Reshaping a minibinder against a microsporidian high mobility group protein

The target is a high mobility group protein from Microsporidia, possibly just one domain of it. The site is a mostly helical surface with an adjoining loop, mixing aromatic and small side chains with a few positive charges.

Target sequence: MSKKAHSNKPKRVASAYIRFTSEERKKEEERGAEKKSVAEWASEYSKKWASLPPEEKKRYIDEYKRDMIEYKKAMEEYKDTEEYKEMRLKKSNEKKAAENREKRPKKMRNVSPYNIFVSEMYKKKKSEGGFDFKEVASLASEQWKSMSEQSKEEYQRKADEKNRSRRGNENVVA

Starting binder, 80 residues: SSDELRDRLQEILQELMEKAQQEKDDKKAAFFALLLLFVSGDVKVSDDELRREFSRALKLIDDPKLKREFARVVAALASQ

Modelled complex:
Amino acid sequence: MSKKAHSNKPKRVASAYIRFTSEERKKEEERGAEKKSVAEWASEYSKKWASLPPEEKKRYIDEYKRDMIEYKKAMEEYKDTEEYKEMRLKKSNEKKAAENREKRPKKMRNVSPYNIFVSEMYKKKKSEGGFDFKEVASLASEQWKSMSEQSKEEYQRKADEKNRSRRGNENVVA
Amino acid sequence: SSDELRDRLQEILQELMEKAQQEKDDKKAAFFALLLLFVSGDVKVSDDELRREFSRALKLIDDPKLKREFARVVAALASQ
């Protein structure tokens, strides 16, 4: 049995645009620039990319192409390793186990009231132009803990309705 | 493989973003740029949200060849 304290899998290569945005974010951090929402900086950087001279875009594209060639070569060598073969065997065993579960009558996962609340908060934060999933999840947890039982019952009713709809679709017209 | 599908998806999204920029459609370009951030891992999103955003993206693709390839790659990733 090989020990897996460290993986030798080649690291995936970032696309030309992602390289550009990473460099721009680093420059802004070094200047102490104010943080922006993800939607704001996605819009800003797409415009900056569009305005780049073709020669500068070509630099990022050429870097990506060169690195992708090296990545593919390294991946071909990695596929001959025991680490890769063990990973493939593990995935094959997991797929067989999942297929055996599929042969049983399938039970749909129920949606919890908390999941509905988090989903609604995420949609709201997305529409406001700022979302970091970790920040949203942290805020949602705090608000849920402080929420009244009456308010939680509203989300319970939404969860019950959604879960009933999933089961009702099997044999009965709604 | 999953890595190859993700690499292809990034290439498709970048092409879509650049086509939207050529058309002067800033909102569509920003949307495809945001999806690039999700696919690259720079911004984490739930699988449900990502699936919904890919469905929206598919409806916004005008080029039939890119639309079919985007749909194929997304479907292949979901099956893994």

Nothing here comes from a binding measurement: every structure and every effect is predicted.

The binder's first helix runs past the target's Arg12, Tyr64 and Met68 toward Trp49, while its second faces the target's Tyr17, Ile18 and residues 38 to 43. Each round makes one edit to the binder and compares it with the parent sequence, meaning the best design so far.

Round 1. With Lys44→His, the binder's predicted affinity for the target stays about where it was. Position 44 lies in a binder loop, and neither side chain makes a lasting contact with the target. Elsewhere, binder Asp26 and Leu37 lose touch with target Lys47 and Trp41, at no evident cost. The parent sequence keeps Lys44.

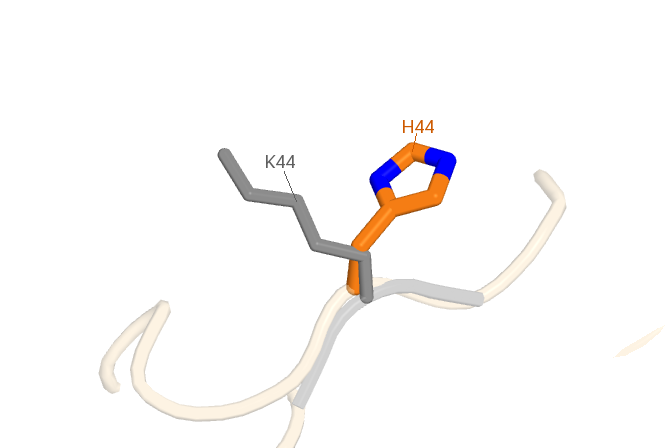
Lys44→His, with the old binder laid onto the new pose, the old side chain gray and the new one orange; target residues would be blue, but none is close enough to draw. Here and below, any dashes link polar atoms that lie close in one sampled model; the text counts only contacts that most of the models share.

Round 2. In terms of predicted binding, Leu37→Phe makes the binder superior to the parent sequence. On the second helix, leucine rests against target Trp41 alone, whereas phenylalanine reaches Ile18, Thr21, Trp41 and Ala42. The larger ring probably fills nonpolar space that leucine leaves empty, outweighing a lost contact between binder Asp26 and target Lys47. Phe37 is carried forward.

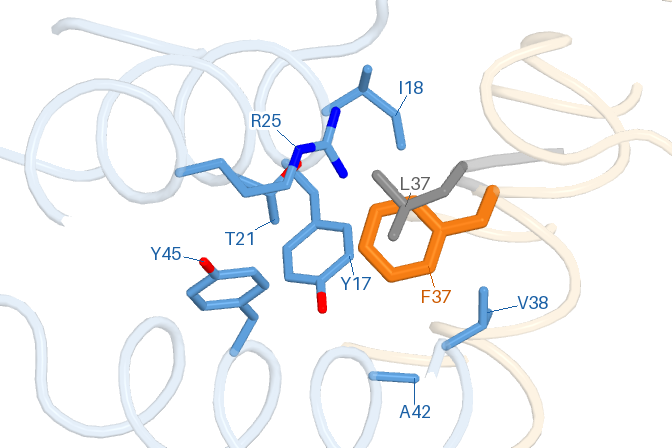
Leu37→Phe among target residues including Tyr17, Ile18, Thr21 and Ala42.

Round 3. Under Gln21→Phe, modelled binding is worse. This first-helix glutamine hydrogen-bonds to the backbone of target Ser46 and lies against Ala50. Phenylalanine touches both residues but cannot make that bond, and binder Ala30 also loses contact with target Ser43. Extra nonpolar surface seems a poor trade for the polar link, and Gln21 stays.

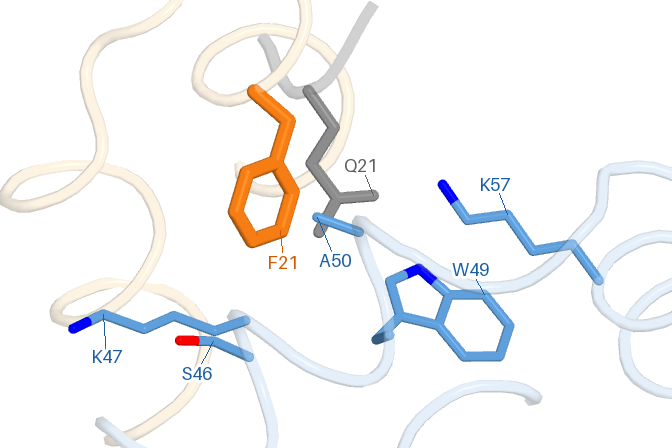
Gln21→Phe beside target Ser46, Lys47, Trp49, Ala50 and Lys57.

Round 4. Should the binder carry Asp7→Lys, its affinity is expected to fall sharply. Asp7, on the first helix, forms a salt bridge with target Arg12. The variant has no reliable pose, so its contacts are unknown. A plausible reading is that a long, positively charged side chain suits neither Arg12 nor the nonpolar Met68 nearby. The edit is dropped.

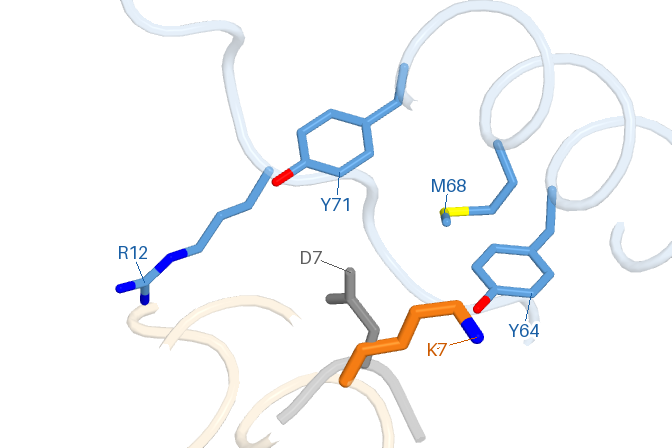
Asp7→Lys with target Arg12, Tyr64, Met68 and Tyr71.

Round 5. The Gln10→His variant's predicted grip on the target is looser than before. From the first helix, Gln10 hydrogen-bonds to the backbone of target Val13 and leans on Ser15. The histidine variant cannot be placed with confidence. Perhaps a shorter, stiffer ring cannot meet the loop's backbone as a flexible amide does. Gln10 remains.

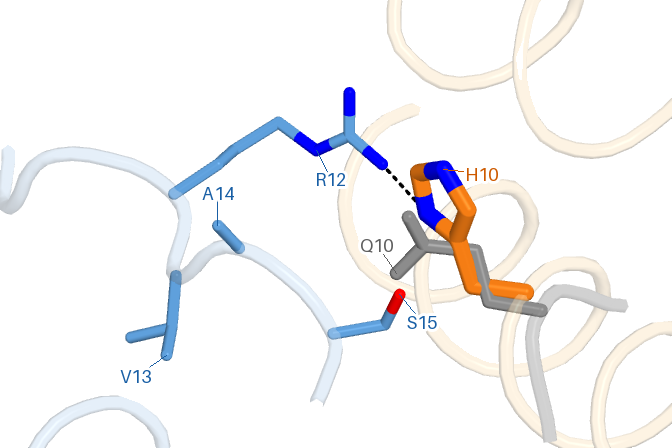
Gln10→His next to target Arg12, Val13, Ala14 and Ser15.

Round 6. With Arg6→Ala, computed affinity is essentially unchanged. Binder Arg6, on the first helix, lies against target Arg12, while the alanine variant shows a backbone hydrogen bond to that residue instead. The long side chain appears dispensable, possibly because its packing is offset by having two positive charges together. With no gain, the parent sequence keeps Arg6.

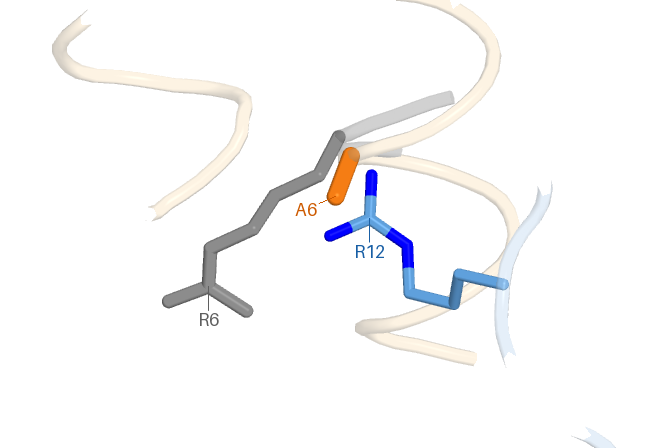
Arg6→Ala beside target Arg12.

Round 7. As far as predicted binding goes, Leu34→Ile leaves the binder inferior to the parent sequence. Leu34 sits on the second helix against target Val38 and Ala42, and the isoleucine variant yields no trustworthy pose. The two side chains are equal in size, so shape is the likely issue: isoleucine branches close to the backbone and is less comfortable in a helix. Leu34 is retained.

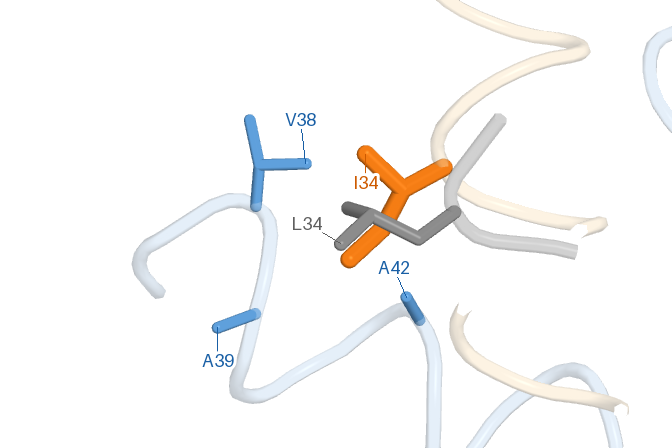
Leu34→Ile facing target Val38, Ala39 and Ala42.

Round 8. Under Val39→Arg, predicted binding is about the same. This second-helix valine only grazes target Arg12, and arginine finds no steady partner. Elsewhere, binder Arg6 gains a backbone hydrogen bond to target Arg12, and binder Gln10 gains contact with target Ala14 and a hydrogen bond to the Ser15 backbone. Those extras bring no clear benefit, so Val39 stays.

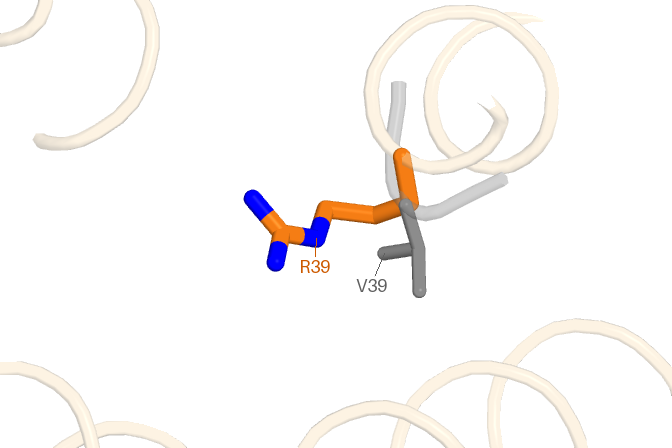
Val39→Arg, with no target residue near enough to be drawn.

Round 9. Should the binder carry Ala33→Leu, its modelled affinity will drop steeply. Ala33 presses its methyl group from the second helix against target Tyr17. No dependable pose emerges with leucine. The likeliest explanation is that the helix sits too close to the target here to admit a bigger side chain. The edit is discarded.

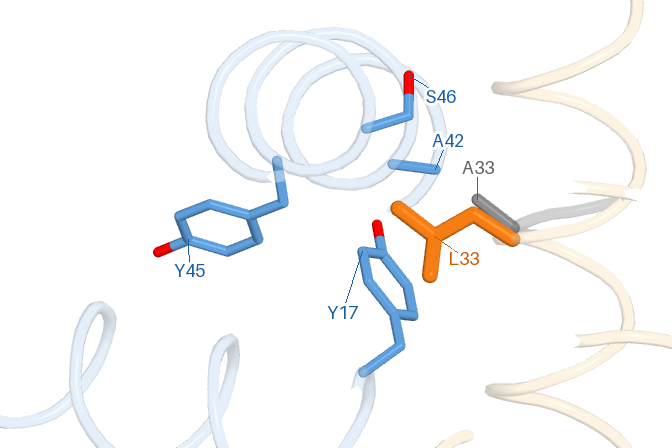
Ala33→Leu, with the variant laid onto the earlier design's pose, near target Tyr17, Ala42, Tyr45 and Ser46.

Round 10. The Ala33→Lys variant's grip is predicted to be far looser than before. Again alanine's contact with target Tyr17 gives way to an uncertain pose. Lysine may add the cost of burying a charge, but since uncharged leucine also fares badly, lack of room is the simpler inference. Ala33 stays.

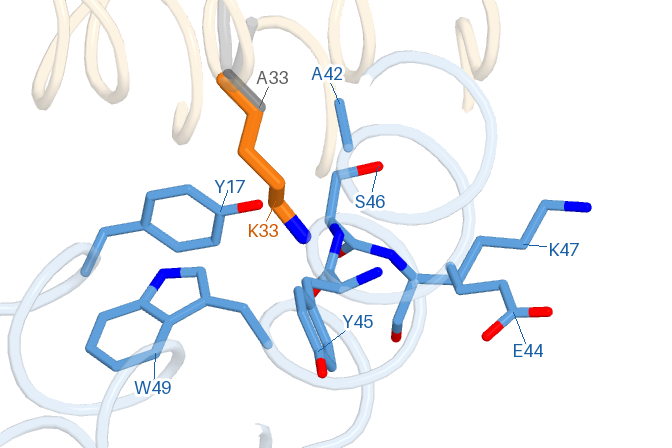
Ala33→Lys, with the variant laid onto the earlier design's pose, among target residues including Tyr17, Ala42, Tyr45 and Trp49.

Round 11. With Asp7→Ser, predicted affinity holds roughly level. Serine gives up the salt bridge to target Arg12 and touches Met68 instead. Binder Glu4 now meets target Tyr71, binder Gln10 bonds to the target's Ser15 backbone and binder Met17 reaches target Ser46, while binder Glu18 loses a salt bridge to target Lys57. The charge at position 7 therefore looks replaceable, though these shifts may be compensating. The parent sequence is unchanged.

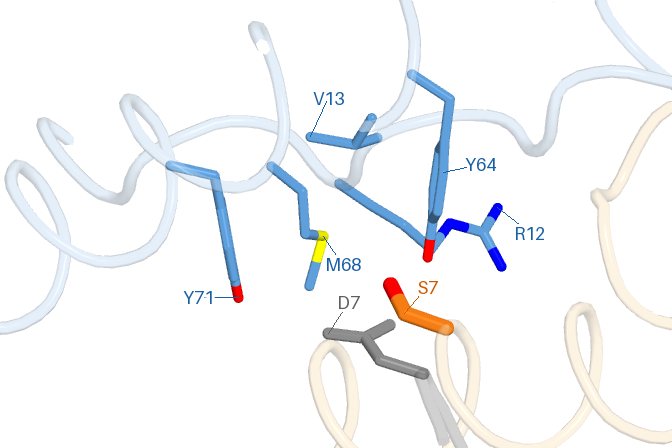
Asp7→Ser with target Arg12, Val13, Tyr64, Met68 and Tyr71.

Round 12. For binding the target, Arg6→Glu is predicted to put the binder behind the parent sequence. Glutamate keeps arginine's packing against target Arg12 and adds a salt bridge to it. That looks favorable, so the contacts do not explain the loss. A new charge pair is no guarantee of improvement, and Arg6 is kept.

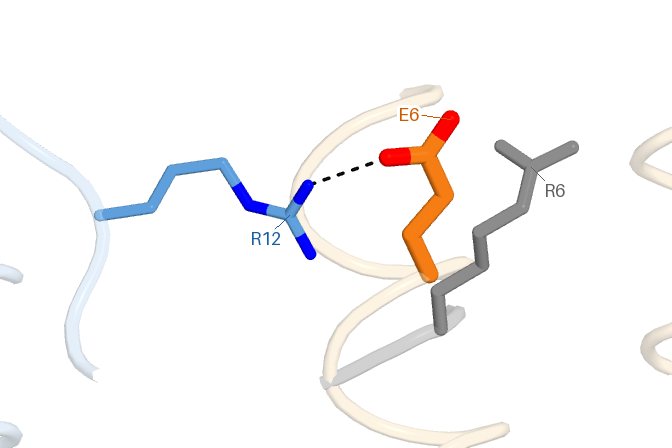
Arg6→Glu alongside target Arg12.

Round 13. Under Ala30→Ile, computed binding is better. On the second helix, alanine touches only target Ser43, while isoleucine covers both Ser43 and Ala42. These small target side chains presumably leave room for a larger nonpolar group, which extends the patch formed by binder Leu34 and Phe37. Ile30 joins Phe37 in the parent sequence.

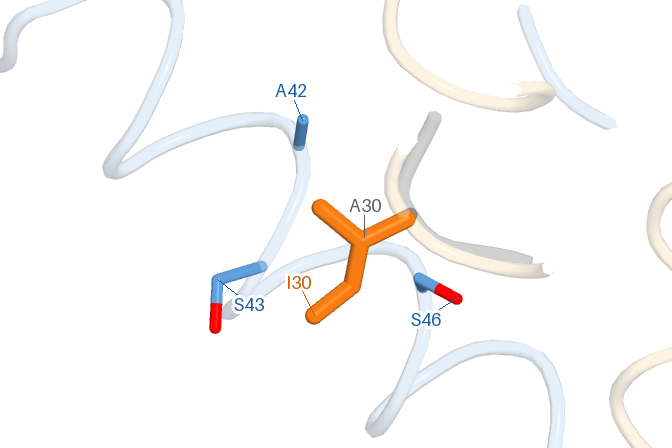
Ala30→Ile facing target Ala42, Ser43 and Ser46.

Round 14. Should the binder carry Asp7→Glu, its affinity is expected to fall a long way. In the current parent sequence, Asp7 pairs with target Arg12 and also touches Met68. Glutamate keeps the charge and adds one methylene, yet the variant has no credible pose. As with lysine, the longer reach may push a charge into nonpolar surroundings. The edit is not kept.

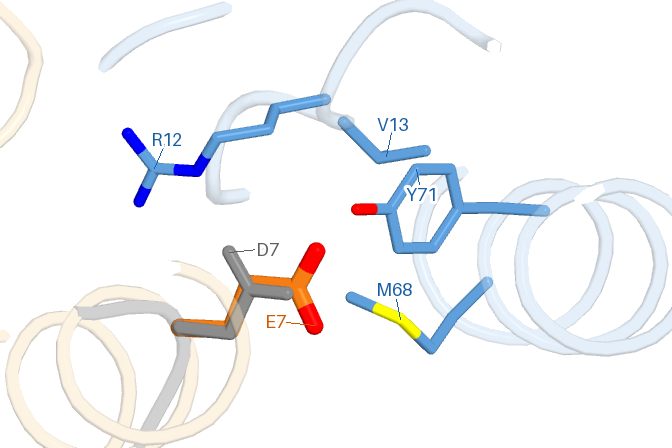
Asp7→Glu, with the variant laid onto the earlier design's pose, near target Arg12, Val13, Met68 and Tyr71.

Round 15. The Leu34→Ala variant's modelled grip is looser than before. Leucine sits firmly on target Val38 and Ala42, which alanine only brushes. Together with the isoleucine result, this suggests the position needs both leucine's reach and its shape. Leu34 stays.

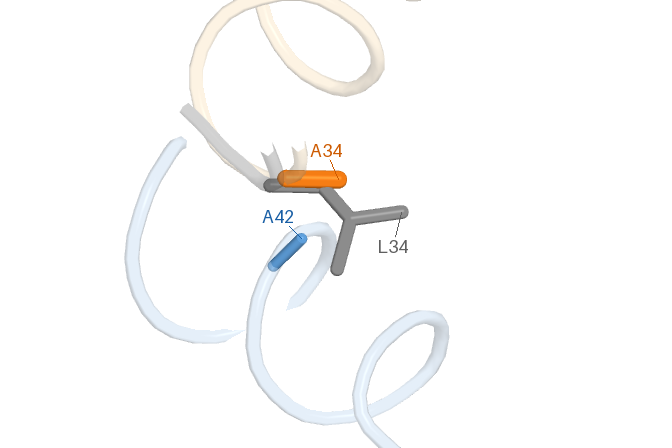
Leu34→Ala, with the old binder laid onto the new pose, beside target Ala42.

Round 16. With Asp7→Met, predicted affinity rises greatly. Aspartate's salt bridge to target Arg12 and contact with Met68 give way to packing against Arg12, Val13, Met68 and Tyr71. Binder Asp3 picks up a salt bridge to Arg12, and binder Gln14 gains a hydrogen bond to target Ser15. Binder Gln10 moves its hydrogen bond from the backbone of target Val13 to that of Ser15. Binder Glu18 loses its salt bridge to target Lys57, and binder Gln21 loses a hydrogen bond to target Ser46, though it still bonds to that residue's backbone. A largely nonpolar pocket would fit all four edits here: it tolerates small serine, rejects long charged side chains and rewards flexible, greasy methionine. Met7 is carried forward.

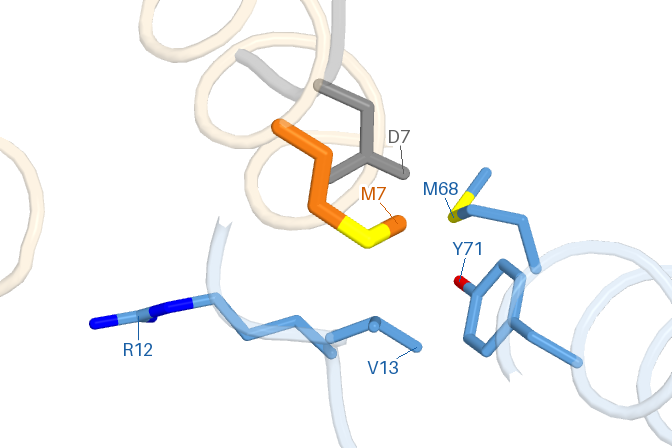
Asp7→Met among target Arg12, Val13, Met68 and Tyr71.

The best design overall combines Asp7→Met + Ala30→Ile + Leu37→Phe. It is predicted to bind far better than the starting binder, and its interface is modelled with confidence.

Final sequence: SSDELRMRLQEILQELMEKAQQEKDDKKAIFFALLLFFVSGDVKVSDDELRREFSRALKLIDDPKLKREFARVVAALASQ

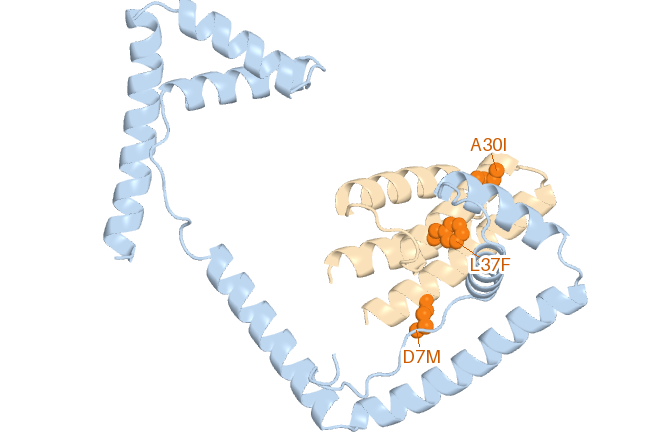
The whole final complex, with the target pale blue, the binder pale orange and the side chains that differ from the start as orange spheres.

So what does this target want? The predictions favor well-fitted nonpolar side chains in two areas. On the binder's first helix, position 7 does best with methionine, nestled among target Arg12, Val13, Met68 and Tyr71. On the second, they favor isoleucine at 30 over target Ala42 and Ser43, leucine at 34 against Val38 and Ala42, and phenylalanine at 37 against Ile18, Thr21, Trp41 and Ala42. Position 33, facing target Tyr17, appears to need something as small as alanine.

Polar links matter too: the predictions favor keeping glutamine at binder positions 10 and 21, where it hydrogen-bonds to the target's backbone. Binder Asp3, Glu11, Gln14, Glu18 and Asp42 add polar contacts in the final model, and Met17 and Leu36 rest on target Tyr17, but none of these is tested by an edit. Binder positions 39 and 44 seem indifferent to the changes tried, and position 6 accepts alanine.

The predictions argue against bulk at 33, lysine or glutamate at 7, isoleucine or alanine at 34, and the rings tried at 10 and 21. They also disfavor glutamate at 6, even though it forms a salt bridge with target Arg12.